# Recognizing a MoaD/ThiS family protein with a nanobody

The target, a bacterial MoaD/ThiS family protein, presents a site where nonpolar and acidic side chains lie close together. A binder has to cover the former without burying the latter away from water and hydrogen-bond partners.

Target sequence: MNLTVFYFGLLAERRGLSEERLTTSATTPAALYAELDARHGLGLATSDFRAAVNDEFVAWDHPLSENDSVALLPPMSGG

Starting nanobody: QVQLQESGGGLVQAGGSLRLSCAASGRDSNFVTTGWFRQAPGKEREFVTAISRTKGRTNYADSVKGRFTISRDNAKNTAYLQMNSLKPEDTAVYYCAGVFGLGARRVEEYDYWGQGTQVTVSS

Predicted structure:
Amino acid sequence: MNLTVFYFGLLAERRGLSEERLTTSATTPAALYAELDARHGLGLATSDFRAAVNDEFVAWDHPLSENDSVALLPPMSGG
Amino acid sequence: QVQLQESGGGLVQAGGSLRLSCAASGRDSNFVTTGWFRQAPGKEREFVTAISRTKGRTNYADSVKGRFTISRDNAKNTAYLQMNSLKPEDTAVYYCAGVFGLGARRVEEYDYWGQGTQVTVSS
């Protein structure tokens, strides 16, 4: 499955980039993040940020589709 | 510190076109949503349009649909507002704004603001 992933805030800092296209076997944002965390050492729990797919906030078990845009967004306010 | 800088404003005759730019700079200036607002003399600041960084989803105020187009250059961290078929009613100060949120159409939903650029449309 080919996806575009966007990183913001601390996740972008730890990943070293803000956007990438990648190929994965993950079918949910939770599985995708677990793979990225294992690969890059991102180190945040999913309770600390939110997932959006194609500009809509979603649950971490939301099904992903080919060419989805997945954004890993910081929590509102508090910087 | 985040900075937003509008440019491209000016005087134009009715029916003419202008292109505004909003360059974002500074740490954490990669907003999820970038929007344009405008404020005419004696009126409240009103929503014009917005675009998401992620999927490029756009939203337009009814008064500008079909005449204005928002776009984004992620490499330059810059949003553009192409304004065609301008009317005297479009005369206002145009503000660029940014936020780390989705679906924002209200002034209070935007956390970062530029200083504004004047657009004047003469009849």

The target's strands supply the nonpolar F6, F8, A71 and L73, while its acids include helical E13, strand residue E19, and D55 and E56 in a loop. Numbering is sequential along each chain and follows no antibody scheme.

All structures here are computed, and all outcomes are predictions drawn from them, not measurements. Each candidate changes the nanobody and is compared with the reference, the best design so far.

## 1. K55->T

K55->T is predicted to improve affinity. The starting design has no reliable pose, so the lysine's contacts are unknown. T55, in CDR2, rests against target N54 and D55 and hydrogen-bonds to D55, suggesting that a short hydroxyl side chain suits this loop. The change is kept.

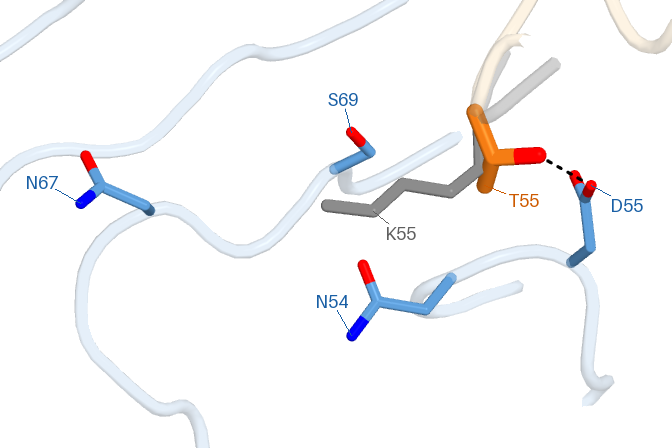
K55->T near target N54, D55, N67 and S69, with the old side chain gray, the new one orange and target residues blue. The close-ups each come from a single predicted structure, whose polar contacts are dashed; the text goes by what most predictions agree on, which may be fewer bonds.

## 2. N30->Q

The predicted outcome of N30->Q is essentially no change. In CDR1, N30 only grazes target F8 and S18, whereas the longer glutamine hydrogen-bonds to S18. That bond may merely replace one with water. The reference stands.

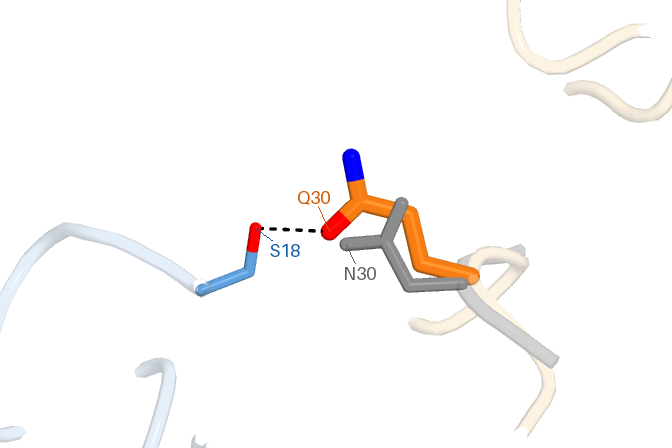
N30->Q beside target S18.

## 3. V32->P

For V32->P, the computed verdict is better binding than the reference. Both residues lie against target F8 and L73, and binder R57 loses a hydrogen bond to the target's N54 backbone, so the contacts do not explain the gain. Proline may stiffen CDR1 while preserving its nonpolar fit. P32 is carried forward.

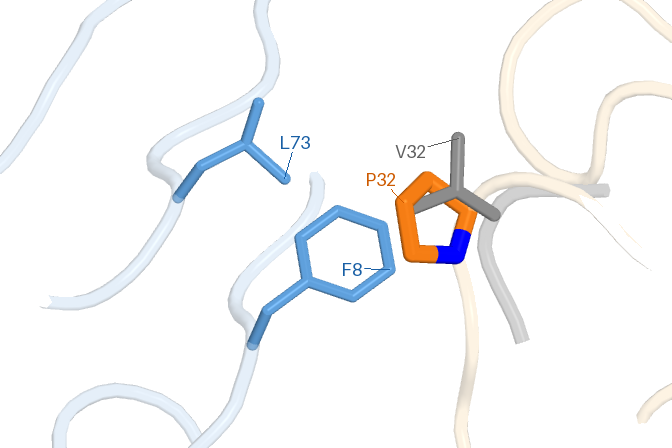
V32->P with target F8 and L73.

## 4. T54->I

The modeled complex suggests that T54->I tightens binding. In CDR2, threonine packs against target F6 and F8 and hydrogen-bonds to D55 and, through its backbone, S69. Isoleucine gives up those bonds but adds target A71 to the packing. Elsewhere, binder R57 gains a salt bridge with target D55, and binder R53 loses a hydrogen bond to target S18. Fuller coverage of the nonpolar strands plausibly outweighs the losses, and I54 joins the reference.

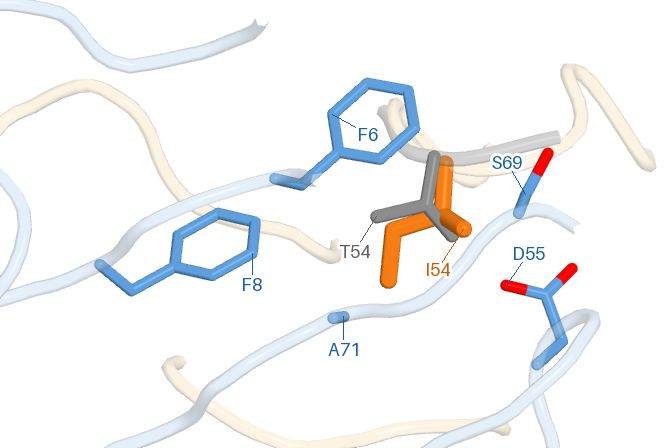
T54->I among target F6, F8, D55, S69 and A71.

## 5. R27->H

R27->H leaves predicted binding about the same. The CDR1 arginine forms a salt bridge with target E13, which histidine scarcely reaches. The ion pair seems to contribute little, perhaps because water competes for both charges. R27 stays.

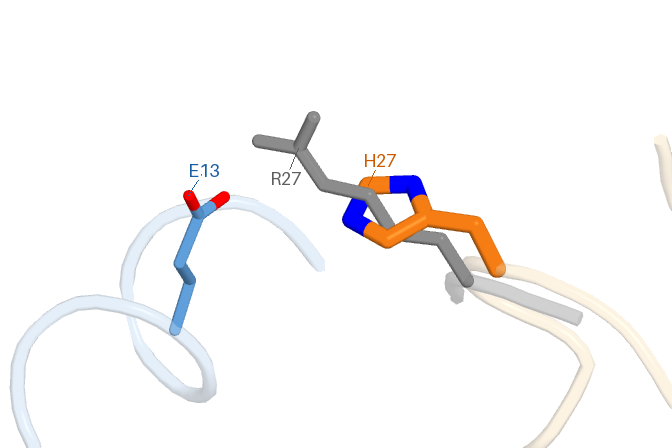
R27->H beside target E13.

## 6. F31->W/P32->Y

F31->W/P32->Y is predicted to weaken affinity greatly. At position 31, both rings only brush target F8. Y32 retains proline's contacts with target F8 and L73, adds A71 and D55, and hydrogen-bonds to the side chain and backbone of D55. However, binder I54 loses target A71 and binder F100 loses target P74. The extra bulk may displace neighboring loops, though neither change can be blamed individually. Both are dropped.

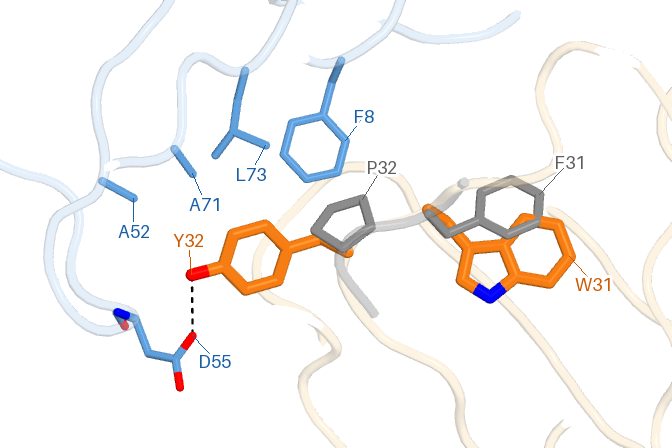
F31->W/P32->Y with target F8, A52, D55, A71 and L73.

## 7. F31->D

The predicted outcome of F31->D is a large loss. Although F31 makes only marginal contact with target F8, the aspartate variant has no dependable pose. The ring may support the shape of CDR1, or a carboxylate may be unwelcome near this nonpolar, acid-bordered surface. F31 is retained.

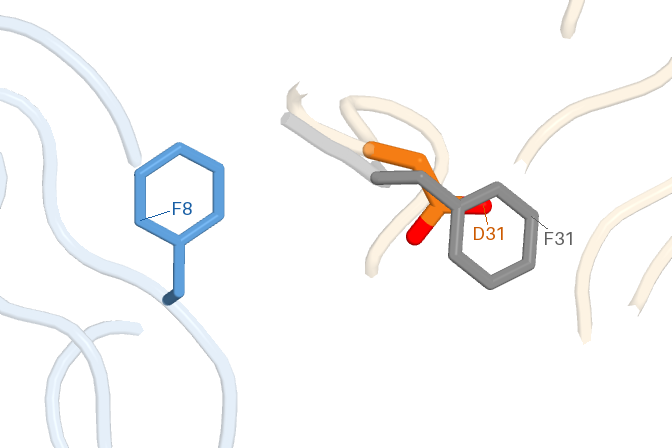
F31->D near target F8.

## 8. E108->W

For E108->W, computed binding is about equal to the reference. The CDR3 glutamate grazes target G79, and tryptophan finds no lasting contact. Hydrogen bonds appear from binder R53 to target S18 and from the binder's F100 backbone to target R50, without evident benefit. Position 108 seems peripheral, and the change is not adopted.

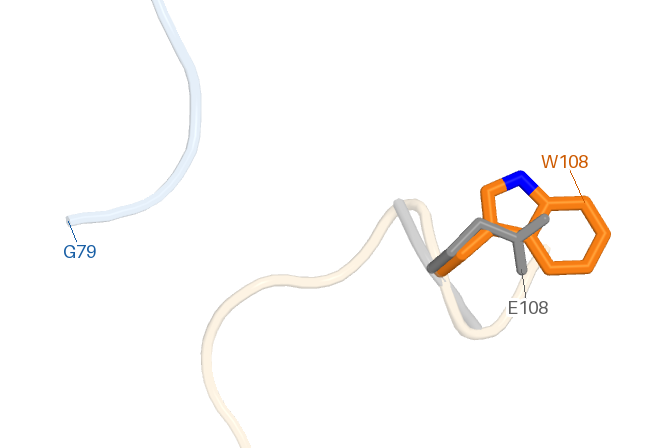
E108->W near target G79.

## 9. R53->G

The modeled complex suggests that R53->G loosens binding. This CDR2 arginine lies against target F8 and forms a salt bridge with E19, while glycine makes only a glancing contact with F6. Arginine's hydrocarbon stem and charged tip appear to suit the boundary between nonpolar and acidic surface, and glycine may also make the loop too flexible. R53 stays.

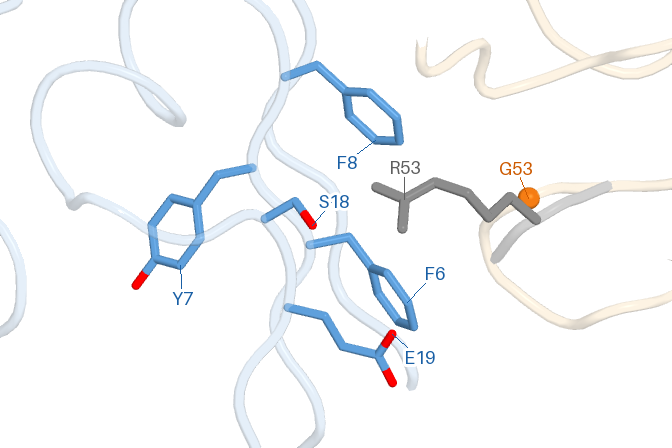
R53->G with target F6, Y7, F8, S18 and E19.

## 10. D28->N/N30->Q

D28->N/N30->Q gives better predicted binding. In CDR1, N28 preserves aspartate's packing against target G9 and adds a hydrogen bond to E13. Q30 again turns a faint contact into a hydrogen bond with target S18. Since N30->Q alone was neutral on an earlier reference, replacing a negative charge near E13 with a donor is the likelier cause, although D28->N is not tested alone. Both changes are kept.

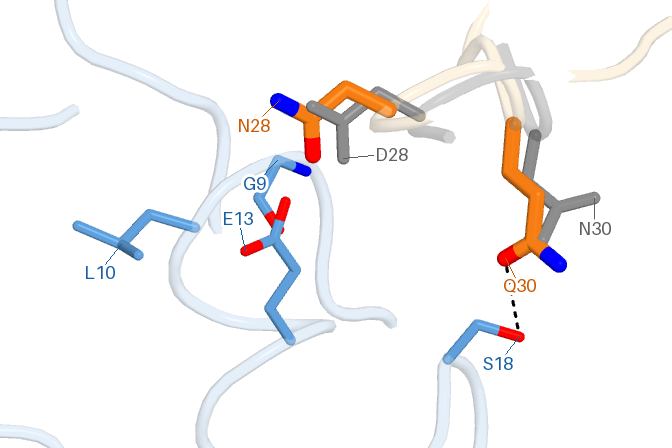
D28->N/N30->Q with target G9, L10, E13 and S18.

## 11. F100->L

F100->L is predicted to weaken affinity. From CDR3, phenylalanine packs against target F8 and P74, whereas leucine loses both and just brushes M76. Nonpolar character alone appears insufficient where a broad, flat ring can meet two other rings. The reference keeps F100.

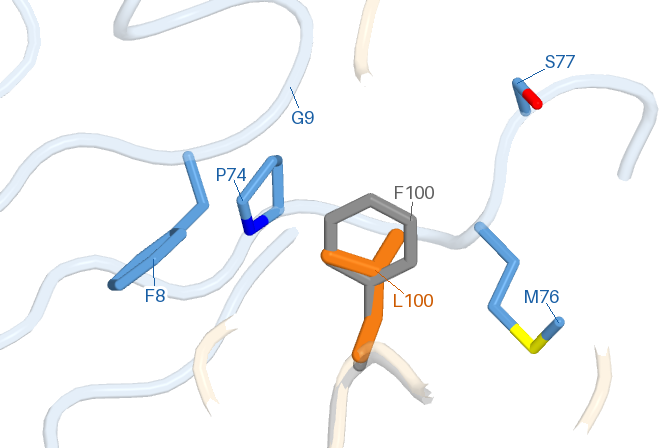
F100->L with target F8, G9, P74, M76 and S77.

## 12. N28->H/S52->H

The predicted outcome of N28->H/S52->H is a severe loss. H28 preserves the contacts with target G9 and E13 and adds L10. In CDR2, H52 presses against target D55 without serine's hydrogen bond, and binder F100 shifts from target P74 to M76. The lost bond makes position 52 suspect, but this pair cannot separate the two effects. Neither change is kept.

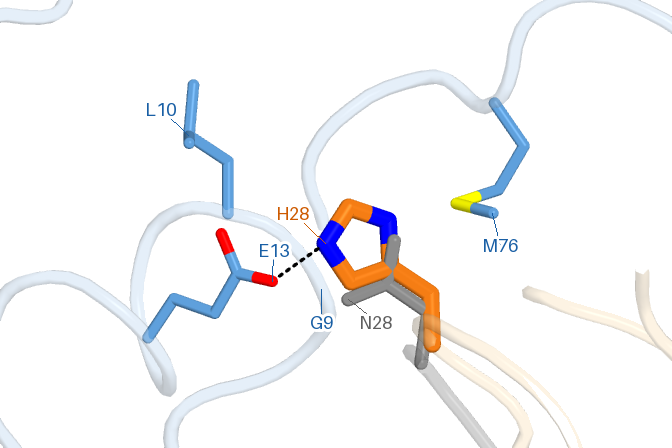
N28->H with target G9, L10, E13 and M76.

## 13. S52->R

For S52->R, computed binding falls far below the reference. Despite its complementary charge, arginine only packs against target D55, forfeiting serine's hydrogen bond, and binder F100 loses target F8. Together with the histidine candidate, this suggests that the position has room only for a small donor. S52 stays.

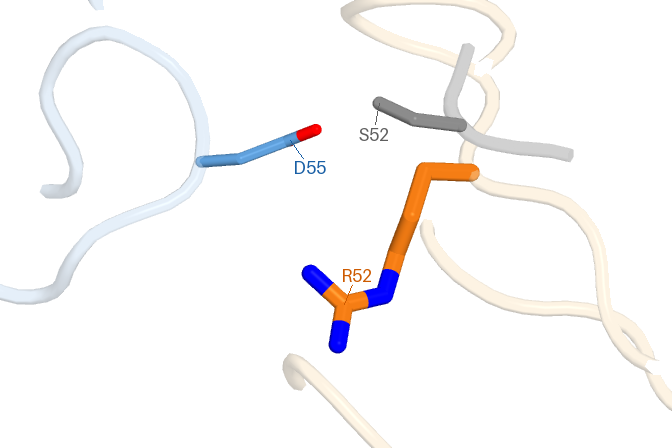
S52->R beside target D55.

## 14. L102->N

The modeled complex suggests that L102->N loosens binding sharply. The CDR3 leucine lies along target D55, E56 and F57, and asparagine trades this packing for one hydrogen bond to the D55 backbone. Binder N28, Q30 and R53 lose their respective contacts with target G9, S18 and F8, while binder F100 gains target M76. Leucine's fit apparently helps seat the whole nanobody, and it is retained.

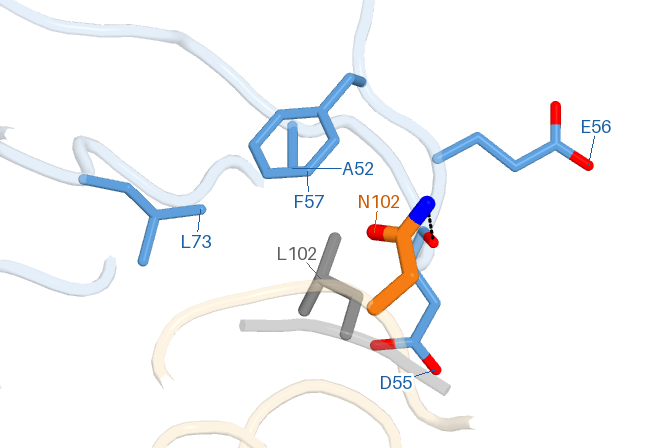
L102->N with target A52, D55, E56, F57 and L73.

## 15. Q30->S

Q30->S leaves predicted binding essentially unaffected. Serine loses the hydrogen bond to target S18 and only skims F8, again implying that this bond is worth little. The reference keeps Q30.

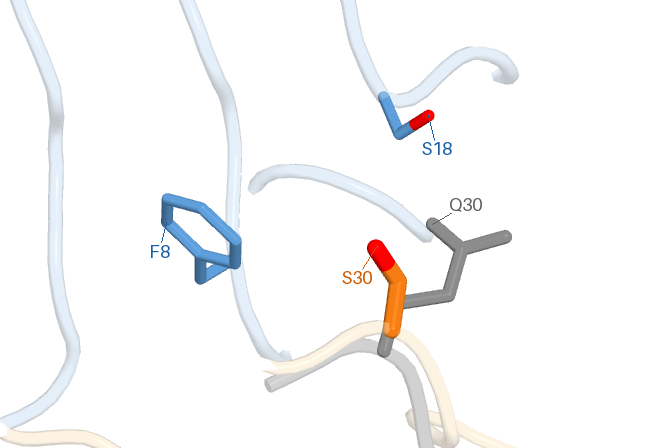
Q30->S with target F8 and S18.

## 16. L102->P

L102->P is predicted to weaken affinity greatly. Proline touches the same target residues as leucine, D55, E56 and F57. Yet binder F100 leaves target F8 and P74 for M76, and binder Q30 loses its bond to target S18. Proline may distort CDR3, and both substitutions here suggest that leucine's shape supports contacts beyond its own. L102 stays.

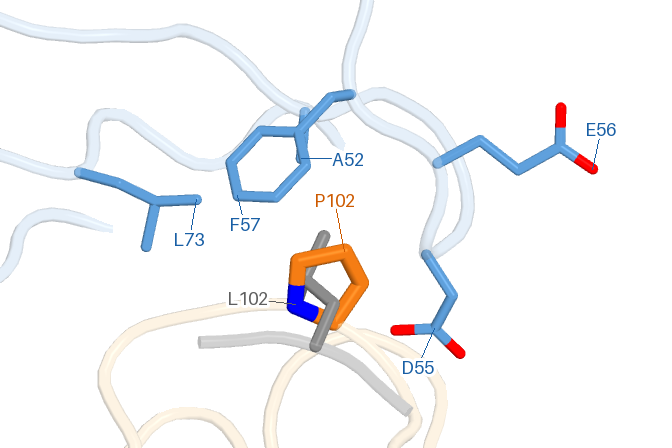
L102->P with target A52, D55, E56, F57 and L73.

## What this target wants from a binder

The best design is candidate 10, carrying D28->N/N30->Q/V32->P/T54->I/K55->T. It has a confidently modeled interface and is predicted to bind far better than the start.

Final nanobody: QVQLQESGGGLVQAGGSLRLSCAASGRNSQFPTTGWFRQAPGKEREFVTAISRITGRTNYADSVKGRFTISRDNAKNTAYLQMNSLKPEDTAVYYCAGVFGLGARRVEEYDYWGQGTQVTVSS

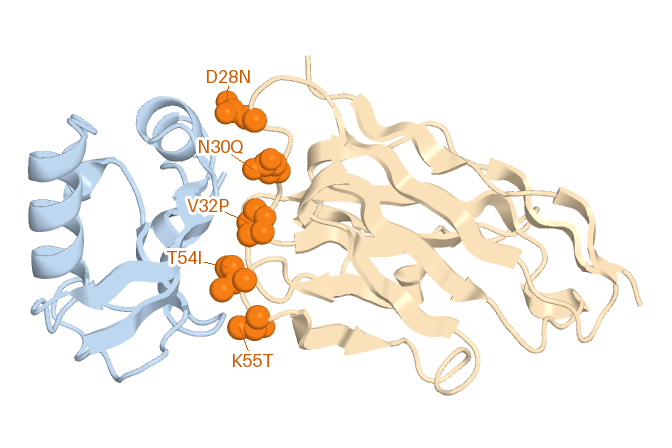
The final complex, with the target pale blue, the binder pale orange and side chains that differ from the start as orange spheres.

The predictions favor a nonpolar core around target F8, built from compact P32, branched I54, aromatic F100 and the stem of R53. Binder L102 extends the packing along the target's D55–F57 loop, and F31 is worth preserving despite its slight contact.

At the acidic border, they favor small neutral donors: binder S52 and T55 for target D55, and probably binder N28 for target E13. Binder positions 27, 30 and 108 tolerate the substitutions tried.

The predictions disfavor bulk at binder position 52, aspartate at 31, glycine at 53, leucine at 100, asparagine or proline at 102, and enlarging 31 and 32 together. In these models, an added hydrogen bond or complementary charge does not compensate for disturbed packing around target F8.